User: The target is segregation/condensation protein A from Eubacteriales: MDYFKINKYSSIEENILYISKNIIELLKGSEKEFGKIVELYEKKFFTEMSVNIETSIYLAILFLFGIGKIDIENKKIKLVVE

The starting binder is this antibody Fv: VH: QVQLVQSGAEVKKPGASVKVSCKASGYTFTSLLIHWVRQAPGQGLEWMGYIRVNDGKTNYHQNFKDRVTMTRDTSISTAYMELSRLRSDDTAVYYCARTLFPEFGLEYPDPWGQGTTVTVSS VL: DIVMSQSPSSLSASVGDRVTITCKSSQSDRFERVAGLLLAWYQQKPGKSPKLLIYWVSNRYSGVPDRFSGSGSGTDFTLTISSLQPEDFATYYCQQGGLRLTFGQGTKLEIK

In silico complex, binder last:
Amino acid sequence: MDYFKINKYSSIEENILYISKNIIELLKGSEKEFGKIVELYEKKFFTEMSVNIETSIYLAILFLFGIGKIDIENKKIKLVVE
Amino acid sequence: QVQLVQSGAEVKKPGASVKVSCKASGYTFTSLLIHWVRQAPGQGLEWMGYIRVNDGKTNYHQNFKDRVTMTRDTSISTAYMELSRLRSDDTAVYYCARTLFPEFGLEYPDPWGQGTTVTVSS
Amino acid sequence: DIVMSQSPSSLSASVGDRVTITCKSSQSDRFERVAGLLLAWYQQKPGKSPKLLIYWVSNRYSGVPDRFSGSGSGTDFTLTISSLQPEDFATYYCQQGGLRLTFGQGTKLEIK
Repeated sequence: MDYFKINKYSSIEENILYISKNIIELLKGSEKEFGKIVELYEKKFFTEMSVNIETSIYLAILFLFGIGKIDIENKKIKLVVE
Repeated sequence: QVQLVQSGAEVKKPGASVKVSCKASGYTFTSLLIHWVRQAPGQGLEWMGYIRVNDGKTNYHQNFKDRVTMTRDTSISTAYMELSRLRSDDTAVYYCARTLFPEFGLEYPDPWGQGTTVTVSS
Repeated sequence: DIVMSQSPSSLSASVGDRVTITCKSSQSDRFERVAGLLLAWYQQKPGKSPKLLIYWVSNRYSGVPDRFSGSGSGTDFTLTISSLQPEDFATYYCQQGGLRLTFGQGTKLEIK
């Protein structure tokens, strides 16, 4: 079995889905700008901020937008009403 | 195999409208954005807007906001771009394009449709 | 919206030359700065739709020859063709990602 092939593909997807779940939690209650989401993510999840983590948060926001879970208006990111 | 196939060339008079279709195959149509980009003869690429296929939400470039309508029909995996009140400087090739790696939120147009030539002349 | 400034607008070179095309983006906030990390390069031949060459600044798309490379950071990005081939005659565009797409104005590369 090719252990590297399994880990390679699942690692990236798991990070985006995990980060997406966390972003949804941060958006409960109010819409926020990107910078505020990054700030709160660091605090709540005790994540050391790096270019990779900030980029992953950005990609997760685009993913959530594409599937219709969030909207982005006037640089504010908000949950779509269920 | 992912493909975007566009409708055929159109010749229109000033003041008319044109509706270009873009039929998708080889992927889940409702999980992605479709972008529309045009290119006038000898000119660069000009982004017109996108449609979020999931719910039909649109976002248009300011230059086209009052004249463009983007729609989709999910039952036939087809996106549409309609441009009204045509003028001669709307003569261009019109492309549809989807996003690359949609499951990860990447917003690169790939693939592109083959293009639809729209000629506006009296 | 982000503005992409691409240079040169046209370029003539010989087979075997090293060619460099540059792209600069405007940035106004953190969201737009991170979008710059999603910078792509496209090749377009006459009568054809654009073809993705480079994504995420420096990653070659599948099937792209290794003579094409991308680099850059912040607002400054570069496409390099290390040894120009006759089939590389085309127009090249940079494109900054995100939801609202922005293209550079293009660089027409002519082969002598």

What does the site look like?

Reply: All structures and binding outcomes here are computed rather than measured. Numbering is sequential along each chain, without an antibody scheme, and residues not marked VH or VL belong to the target.

The site is mostly helical and hydrophobic. VH Leu33, VH Tyr50 and VL Leu99 gather around Phe65, while the VL loops cover Phe34, Tyr58, Leu59 and Leu62. Salt bridges join VH Arg52 to Asp71, VH Lys57 to Glu73, VL Asp29 to Lys75 and VL Arg30 to Glu54.

User: What is the impact of VL Arg30Met on binding strength?

Reply: Predicted strength is essentially unaffected. In CDR-L1, methionine keeps arginine's contacts with Phe34 and Val38 but gives up Glu54, and VH Phe101 gains contact with Leu62. That salt bridge appears dispensable. The starting design remains the current lead.

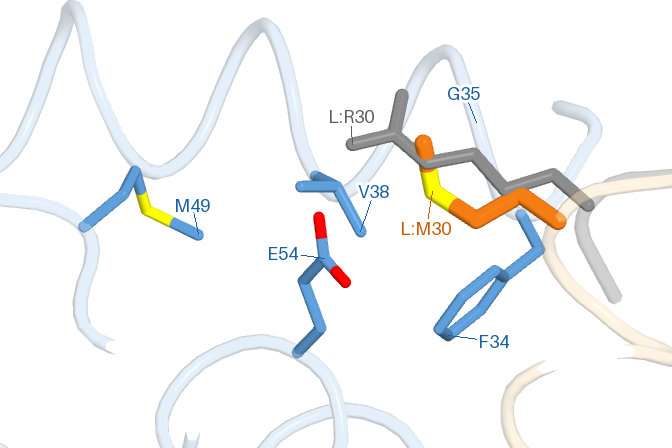
VL Arg30Met, with the old side chain gray, the new one orange, and target residues including Phe34, Val38 and Glu54 blue. Throughout, dashed lines are the polar contacts of just the one model drawn; the text goes by what most predictions agree on, which may be fewer bonds.

User: If we swap in VL Leu37Arg, does the binder hold on any differently?

Reply: Yes, it is predicted to hold on better. The CDR-L1 leucine only grazes Val51 and Thr55, whereas arginine rests against Val51 and forms a salt bridge with Glu54. A polar group probably suits this partly polar patch. This mutant becomes the current lead.

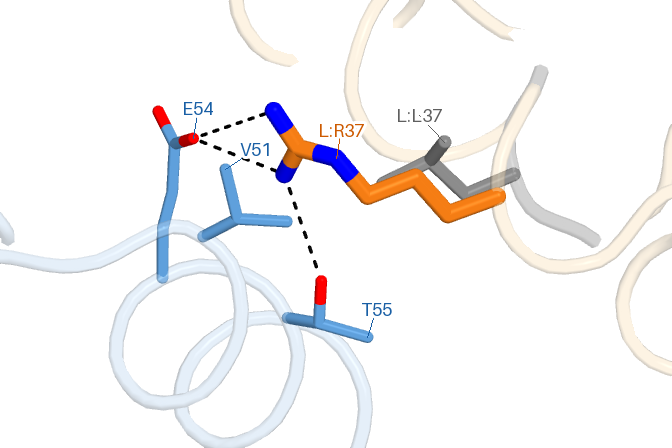
VL Leu37Arg beside target Val51, Glu54 and Thr55.

User: Does it bind better with VH Leu33Met, VH Glu103Tyr and VH Phe104Leu?

Reply: No, predicted binding is about the same. VH Met33 keeps the contact with Phe65. In CDR-H3, VH Tyr103 turns a glancing contact with Glu13 into packing and a backbone hydrogen bond, while VH Leu104 brushes Glu13 where phenylalanine has no stable partner. None is carried forward.

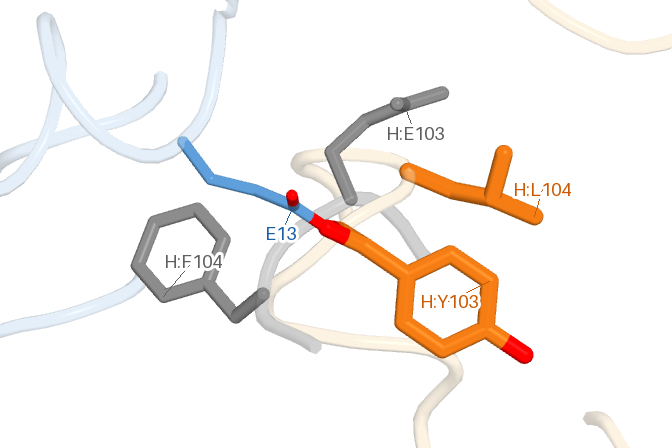
VH Phe104Leu and VH Glu103Tyr near target Glu13, with the old binder laid onto the new pose.

User: If VL Ala35Ile were built, would it beat the current lead?

Reply: Probably not; they are expected to be even. Alanine skims Tyr58 from CDR-L1 and isoleucine lies against it more fully, but the added bulk brings no evident benefit, so alanine stays.

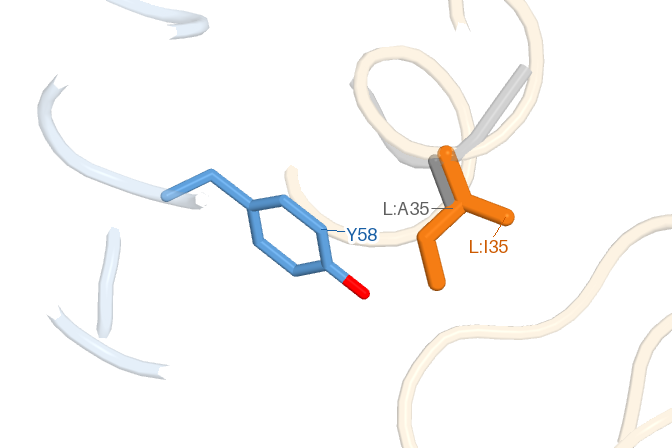
VL Ala35Ile beside target Tyr58.

User: How does VL Arg30Ile affect binding strength?

Reply: Computed strength is about unchanged. Isoleucine retains Phe34 but loses Val38 and the Glu54 salt bridge, while VH Phe101 picks up Gly66. As with methionine, the charge seems optional. The current lead stands.

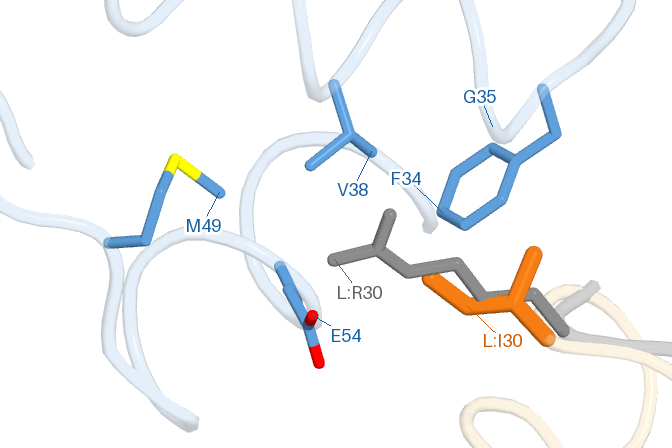
VL Arg30Ile with target Phe34, Val38 and Glu54.

User: Does VH Leu33Met alone change the binder's hold?

Reply: Not really; the modelled hold is as before. From CDR-H1, methionine meets Phe65 as leucine does and also reaches Gly66, while VL Arg30 stops packing against Glu54. Either hydrophobic side chain seems adequate, and leucine stays.

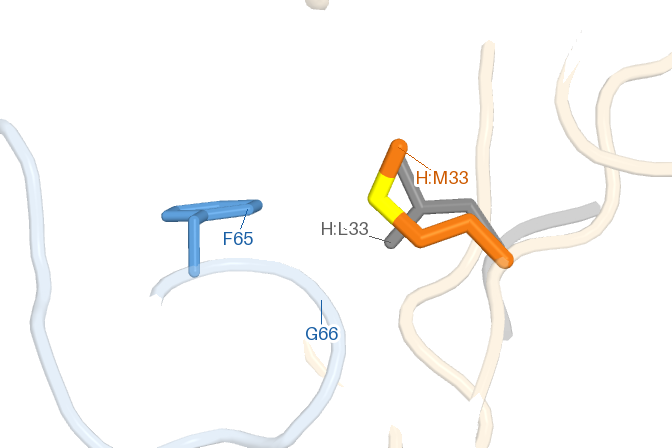
VH Leu33Met beside target Phe65 and Gly66.

User: Is binding better with VL Arg37Asn?

Reply: No, it is predicted to be about the same. Asparagine trades the Val51 contact and Glu54 salt bridge for a hydrogen bond to Thr55. This suggests that one polar interaction can replace another here, with no positive charge required. Arginine is retained.

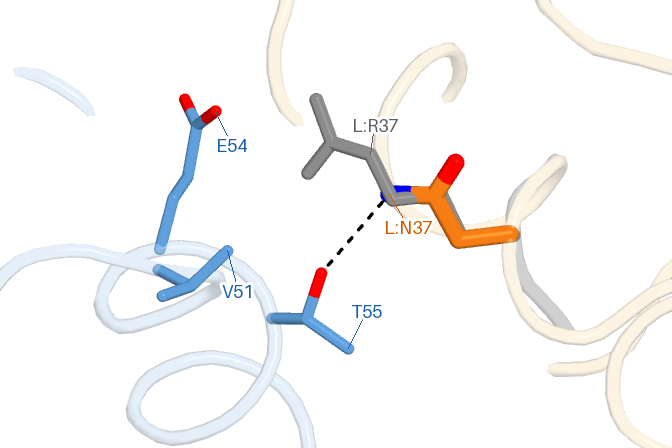
VL Arg37Asn with target Val51, Glu54 and Thr55.

User: Would a mutant with VH Ser31Asn, VH Glu107Leu and VL Arg30Leu beat the current lead?

Reply: Probably not; the prediction puts them level. VH Asn31 settles against Ile67, which serine only brushes. VH Leu107 meets Leu62, where the current lead's glutamate has no lasting contact. VL Leu30 keeps Phe34 but drops Val38 and Glu54. Gains and losses may cancel, or each may be small. None is kept.

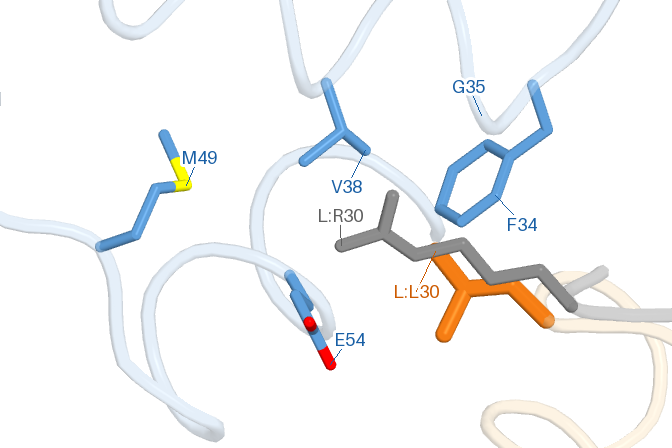
VL Arg30Leu with target Phe34, Val38 and Glu54.

User: What is the impact of VH Gly105Asn, VL Arg37Lys and VL Gly98Ile together?

Reply: Predicted binding strength decreases. Neither residue at VH 105 engages the target consistently. VL Lys37 keeps the Glu54 salt bridge but loses Val51, and VL Ile98 in CDR-L3 presses on Leu62, which glycine only skims. The pose shifts, with VH Arg52 losing Gly68 and VH Phe101 gaining Gly66. Replacing two glycines may strain the loops, but no single mutation can be blamed. The current lead stands.

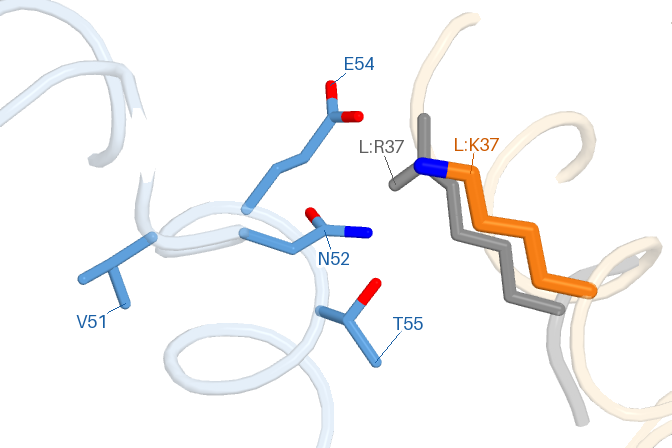
VL Arg37Lys with target Val51, Asn52, Glu54 and Thr55.

User: If we swap in VH Leu33Val, VH Arg52Asn and VL Arg37Trp, does the hold change?

Reply: Yes, it is predicted to weaken greatly, and the mutant is set aside. No reliable pose emerges, so its contacts are unknown. In the current lead, VH Arg52 in CDR-H2 hydrogen-bonds to the backbone of Phe65 and Ile70, lies along Phe65, Gly66 and Gly68, and pairs with Asp71. A short, neutral asparagine is unlikely to do all that. However, valine might also loosen the Phe65 contact, and tryptophan cannot form the Glu54 salt bridge, so the cause may be shared.

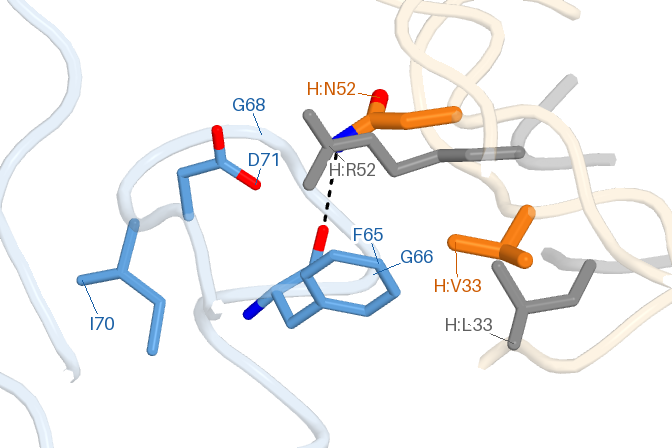
VH Arg52Asn and VH Leu33Val with target Phe65, Gly66, Gly68, Ile70 and Asp71.

User: Does it bind better with VH Phe104Met?

Reply: No, computed binding is about the same. Neither side chain keeps a stable target contact at this CDR-H3 position, which may explain the indifference. Phenylalanine stays.

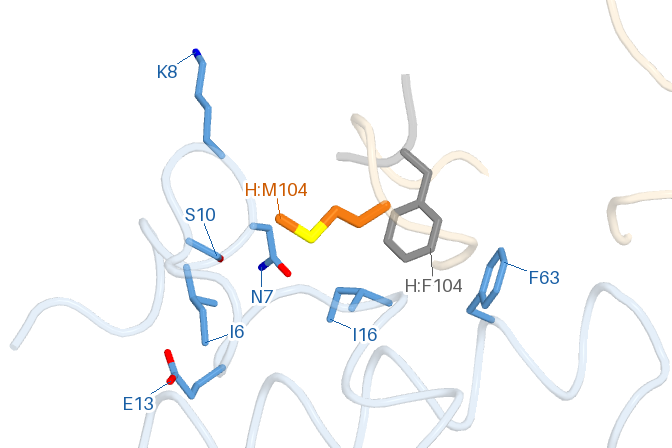
VH Phe104Met with target residues including Glu13, Ile16 and Phe63.

User: Would VH Tyr50Arg, VH Glu103Asp and VL Asp29Phe together beat the current lead?

Reply: Probably not; the mutant is expected to fall short. VH Arg50 still contacts Phe65 from CDR-H2, though without an aromatic ring. VH Asp103 puts a negative charge close to Glu13, which glutamate only grazes, and VL Phe29 loses CDR-L1's salt bridge to Lys75. Elsewhere, VH Lys57 gains a salt bridge with Asp71 and VL Arg30 loses its packing against Glu54. Poorer charge matching is a plausible cause, though these effects cannot be separated. None is kept.

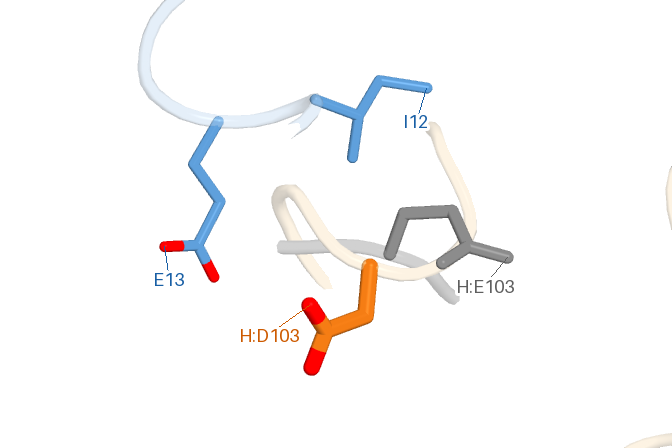
VH Glu103Asp beside target Ile12 and Glu13.

User: What does VH Phe104Arg do to binding strength?

Reply: Predicted strength is much the same. Arginine, like phenylalanine, finds no lasting partner, so the position appears to tolerate a charge as well. The current lead is unchanged.

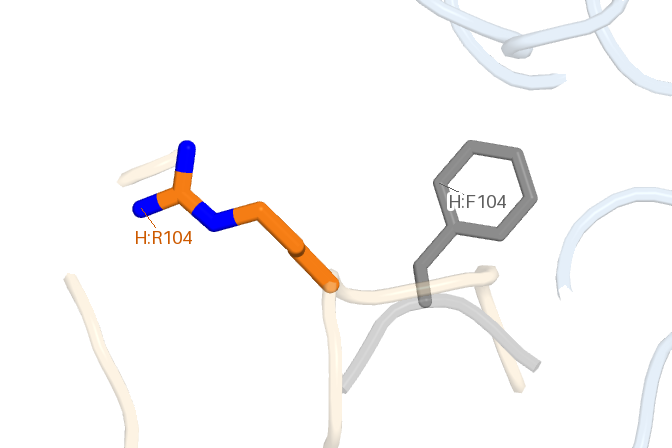
VH Phe104Arg, with the old binder laid onto the new pose and no target residue near enough to draw.

User: With VL Val34Tyr, does the binder hold on any differently?

Reply: Yes, it is predicted to hold less well. Tyrosine keeps this CDR-L1 valine's contacts with Phe34, Glu54 and Tyr58, adding Thr55 and a hydrogen bond to Glu54. But VL Arg37 loses its Glu54 salt bridge while gaining contact with Thr55, and VL Arg30 no longer packs against Glu54. The large ring probably crowds its neighbours, so valine stays.

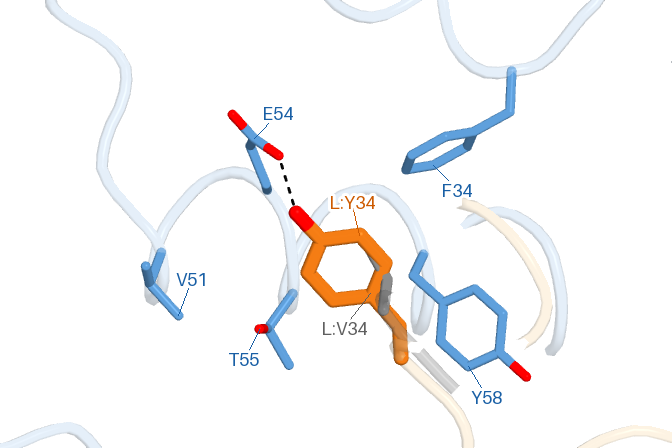
VL Val34Tyr among target Phe34, Glu54, Thr55 and Tyr58.

User: Is binding better with VH Ser31Arg, VH Asn54Val and VH Glu107Tyr?

Reply: Yes, predicted binding is better, and this becomes the current lead. VH Arg31 in CDR-H1 firms up serine's light contact with Ile67. VH Val54 in CDR-H2, like asparagine, only skims Gly66 through Gly68. VH Tyr107 in CDR-H3 replaces an unengaged glutamate and lies against Leu59 and Leu62, while VH Phe101 gains Gly66. An aromatic ring plausibly suits those leucines, but no mutant isolates its contribution.

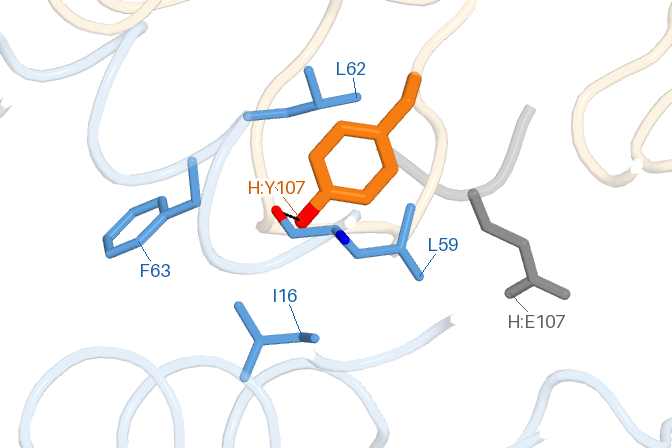
VH Glu107Tyr with target Ile16, Leu59, Leu62 and Phe63, the old binder laid onto the new pose.

User: If VH Leu32Ala were built, would it beat the current lead?

Reply: Probably not; they are predicted to be even. This CDR-H1 leucine scarcely reaches Gly66 and alanine makes no stable contact, so there seems little to lose. Leucine stays.

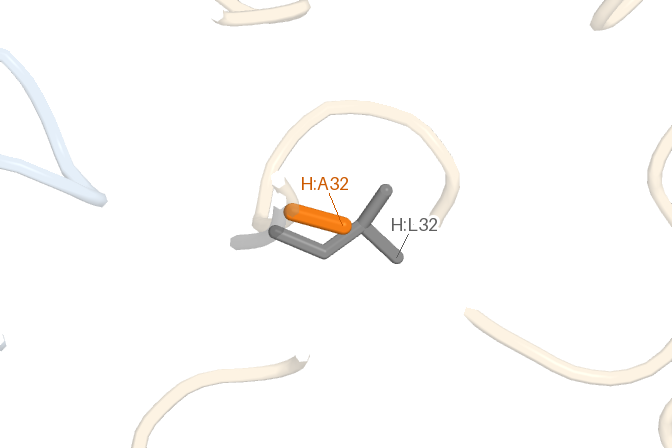
VH Leu32Ala, with no target residue near enough to draw.

User: What is the impact of VH Pro102Thr?

Reply: Predicted binding strength increases, making this the current lead. The residue's own contacts do not explain it, since proline rests against Phe63 and threonine only brushes it. However, VH Glu103 now reaches Leu17 and VH Tyr107 adds Phe63. Removing proline's backbone constraint may let CDR-H3 settle more favorably.

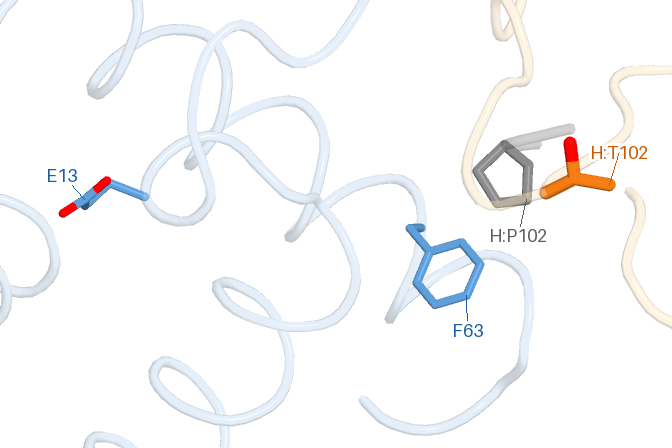
VH Pro102Thr with target Glu13 and Phe63.

User: Which design ranks highest overall?

Reply: The one carrying VL Leu37Arg, VH Ser31Arg, VH Asn54Val, VH Pro102Thr and VH Glu107Tyr. It is predicted to bind far better than the start, with a confidently modelled interface.

Its sequence is: VH: QVQLVQSGAEVKKPGASVKVSCKASGYTFTRLLIHWVRQAPGQGLEWMGYIRVVDGKTNYHQNFKDRVTMTRDTSISTAYMELSRLRSDDTAVYYCARTLFTEFGLYYPDPWGQGTTVTVSS VL: DIVMSQSPSSLSASVGDRVTITCKSSQSDRFERVAGRLLAWYQQKPGKSPKLLIYWVSNRYSGVPDRFSGSGSGTDFTLTISSLQPEDFATYYCQQGGLRLTFGQGTKLEIK

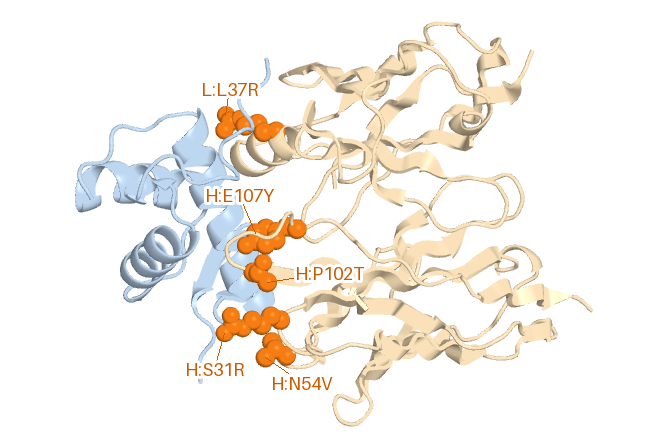
The whole final complex, with the target pale blue, the binder pale orange and side chains that differ from the start as orange spheres.

User: What does this target want from a binder?

Reply: The predictions favor hydrophobic and aromatic cover for its helices. VH Leu33, VH Tyr50 and VL Leu99 surround Phe65. VH Phe101, VH Tyr107, VL Leu38 and VL Trp56 share the Leu59, Leu62 and Phe63 surface, with threonine preferred to proline at VH 102. VL Phe31 and a compact VL Val34 meet Phe34 and Tyr58.

Around that core, the favored design supplies matched polar partners: VH Arg52 for Asp71 and the nearby backbone, VH Lys57 for Glu73, and VL Asp29 for Lys75. At VL 37, arginine or asparagine can engage Glu54 or Thr55. VL 30 and VH 104 tolerate several side chains.

The predictions argue against a bulky ring at VL 34. More tentatively, because these mutations come in groups, they discourage shortening VH Arg52, removing the Lys75 salt bridge, bringing an acid close to Glu13 or replacing the glycines at VH 105 and VL 98. An added contact alone often leaves predicted binding unchanged, so judge each mutation by what happens to its neighbours too.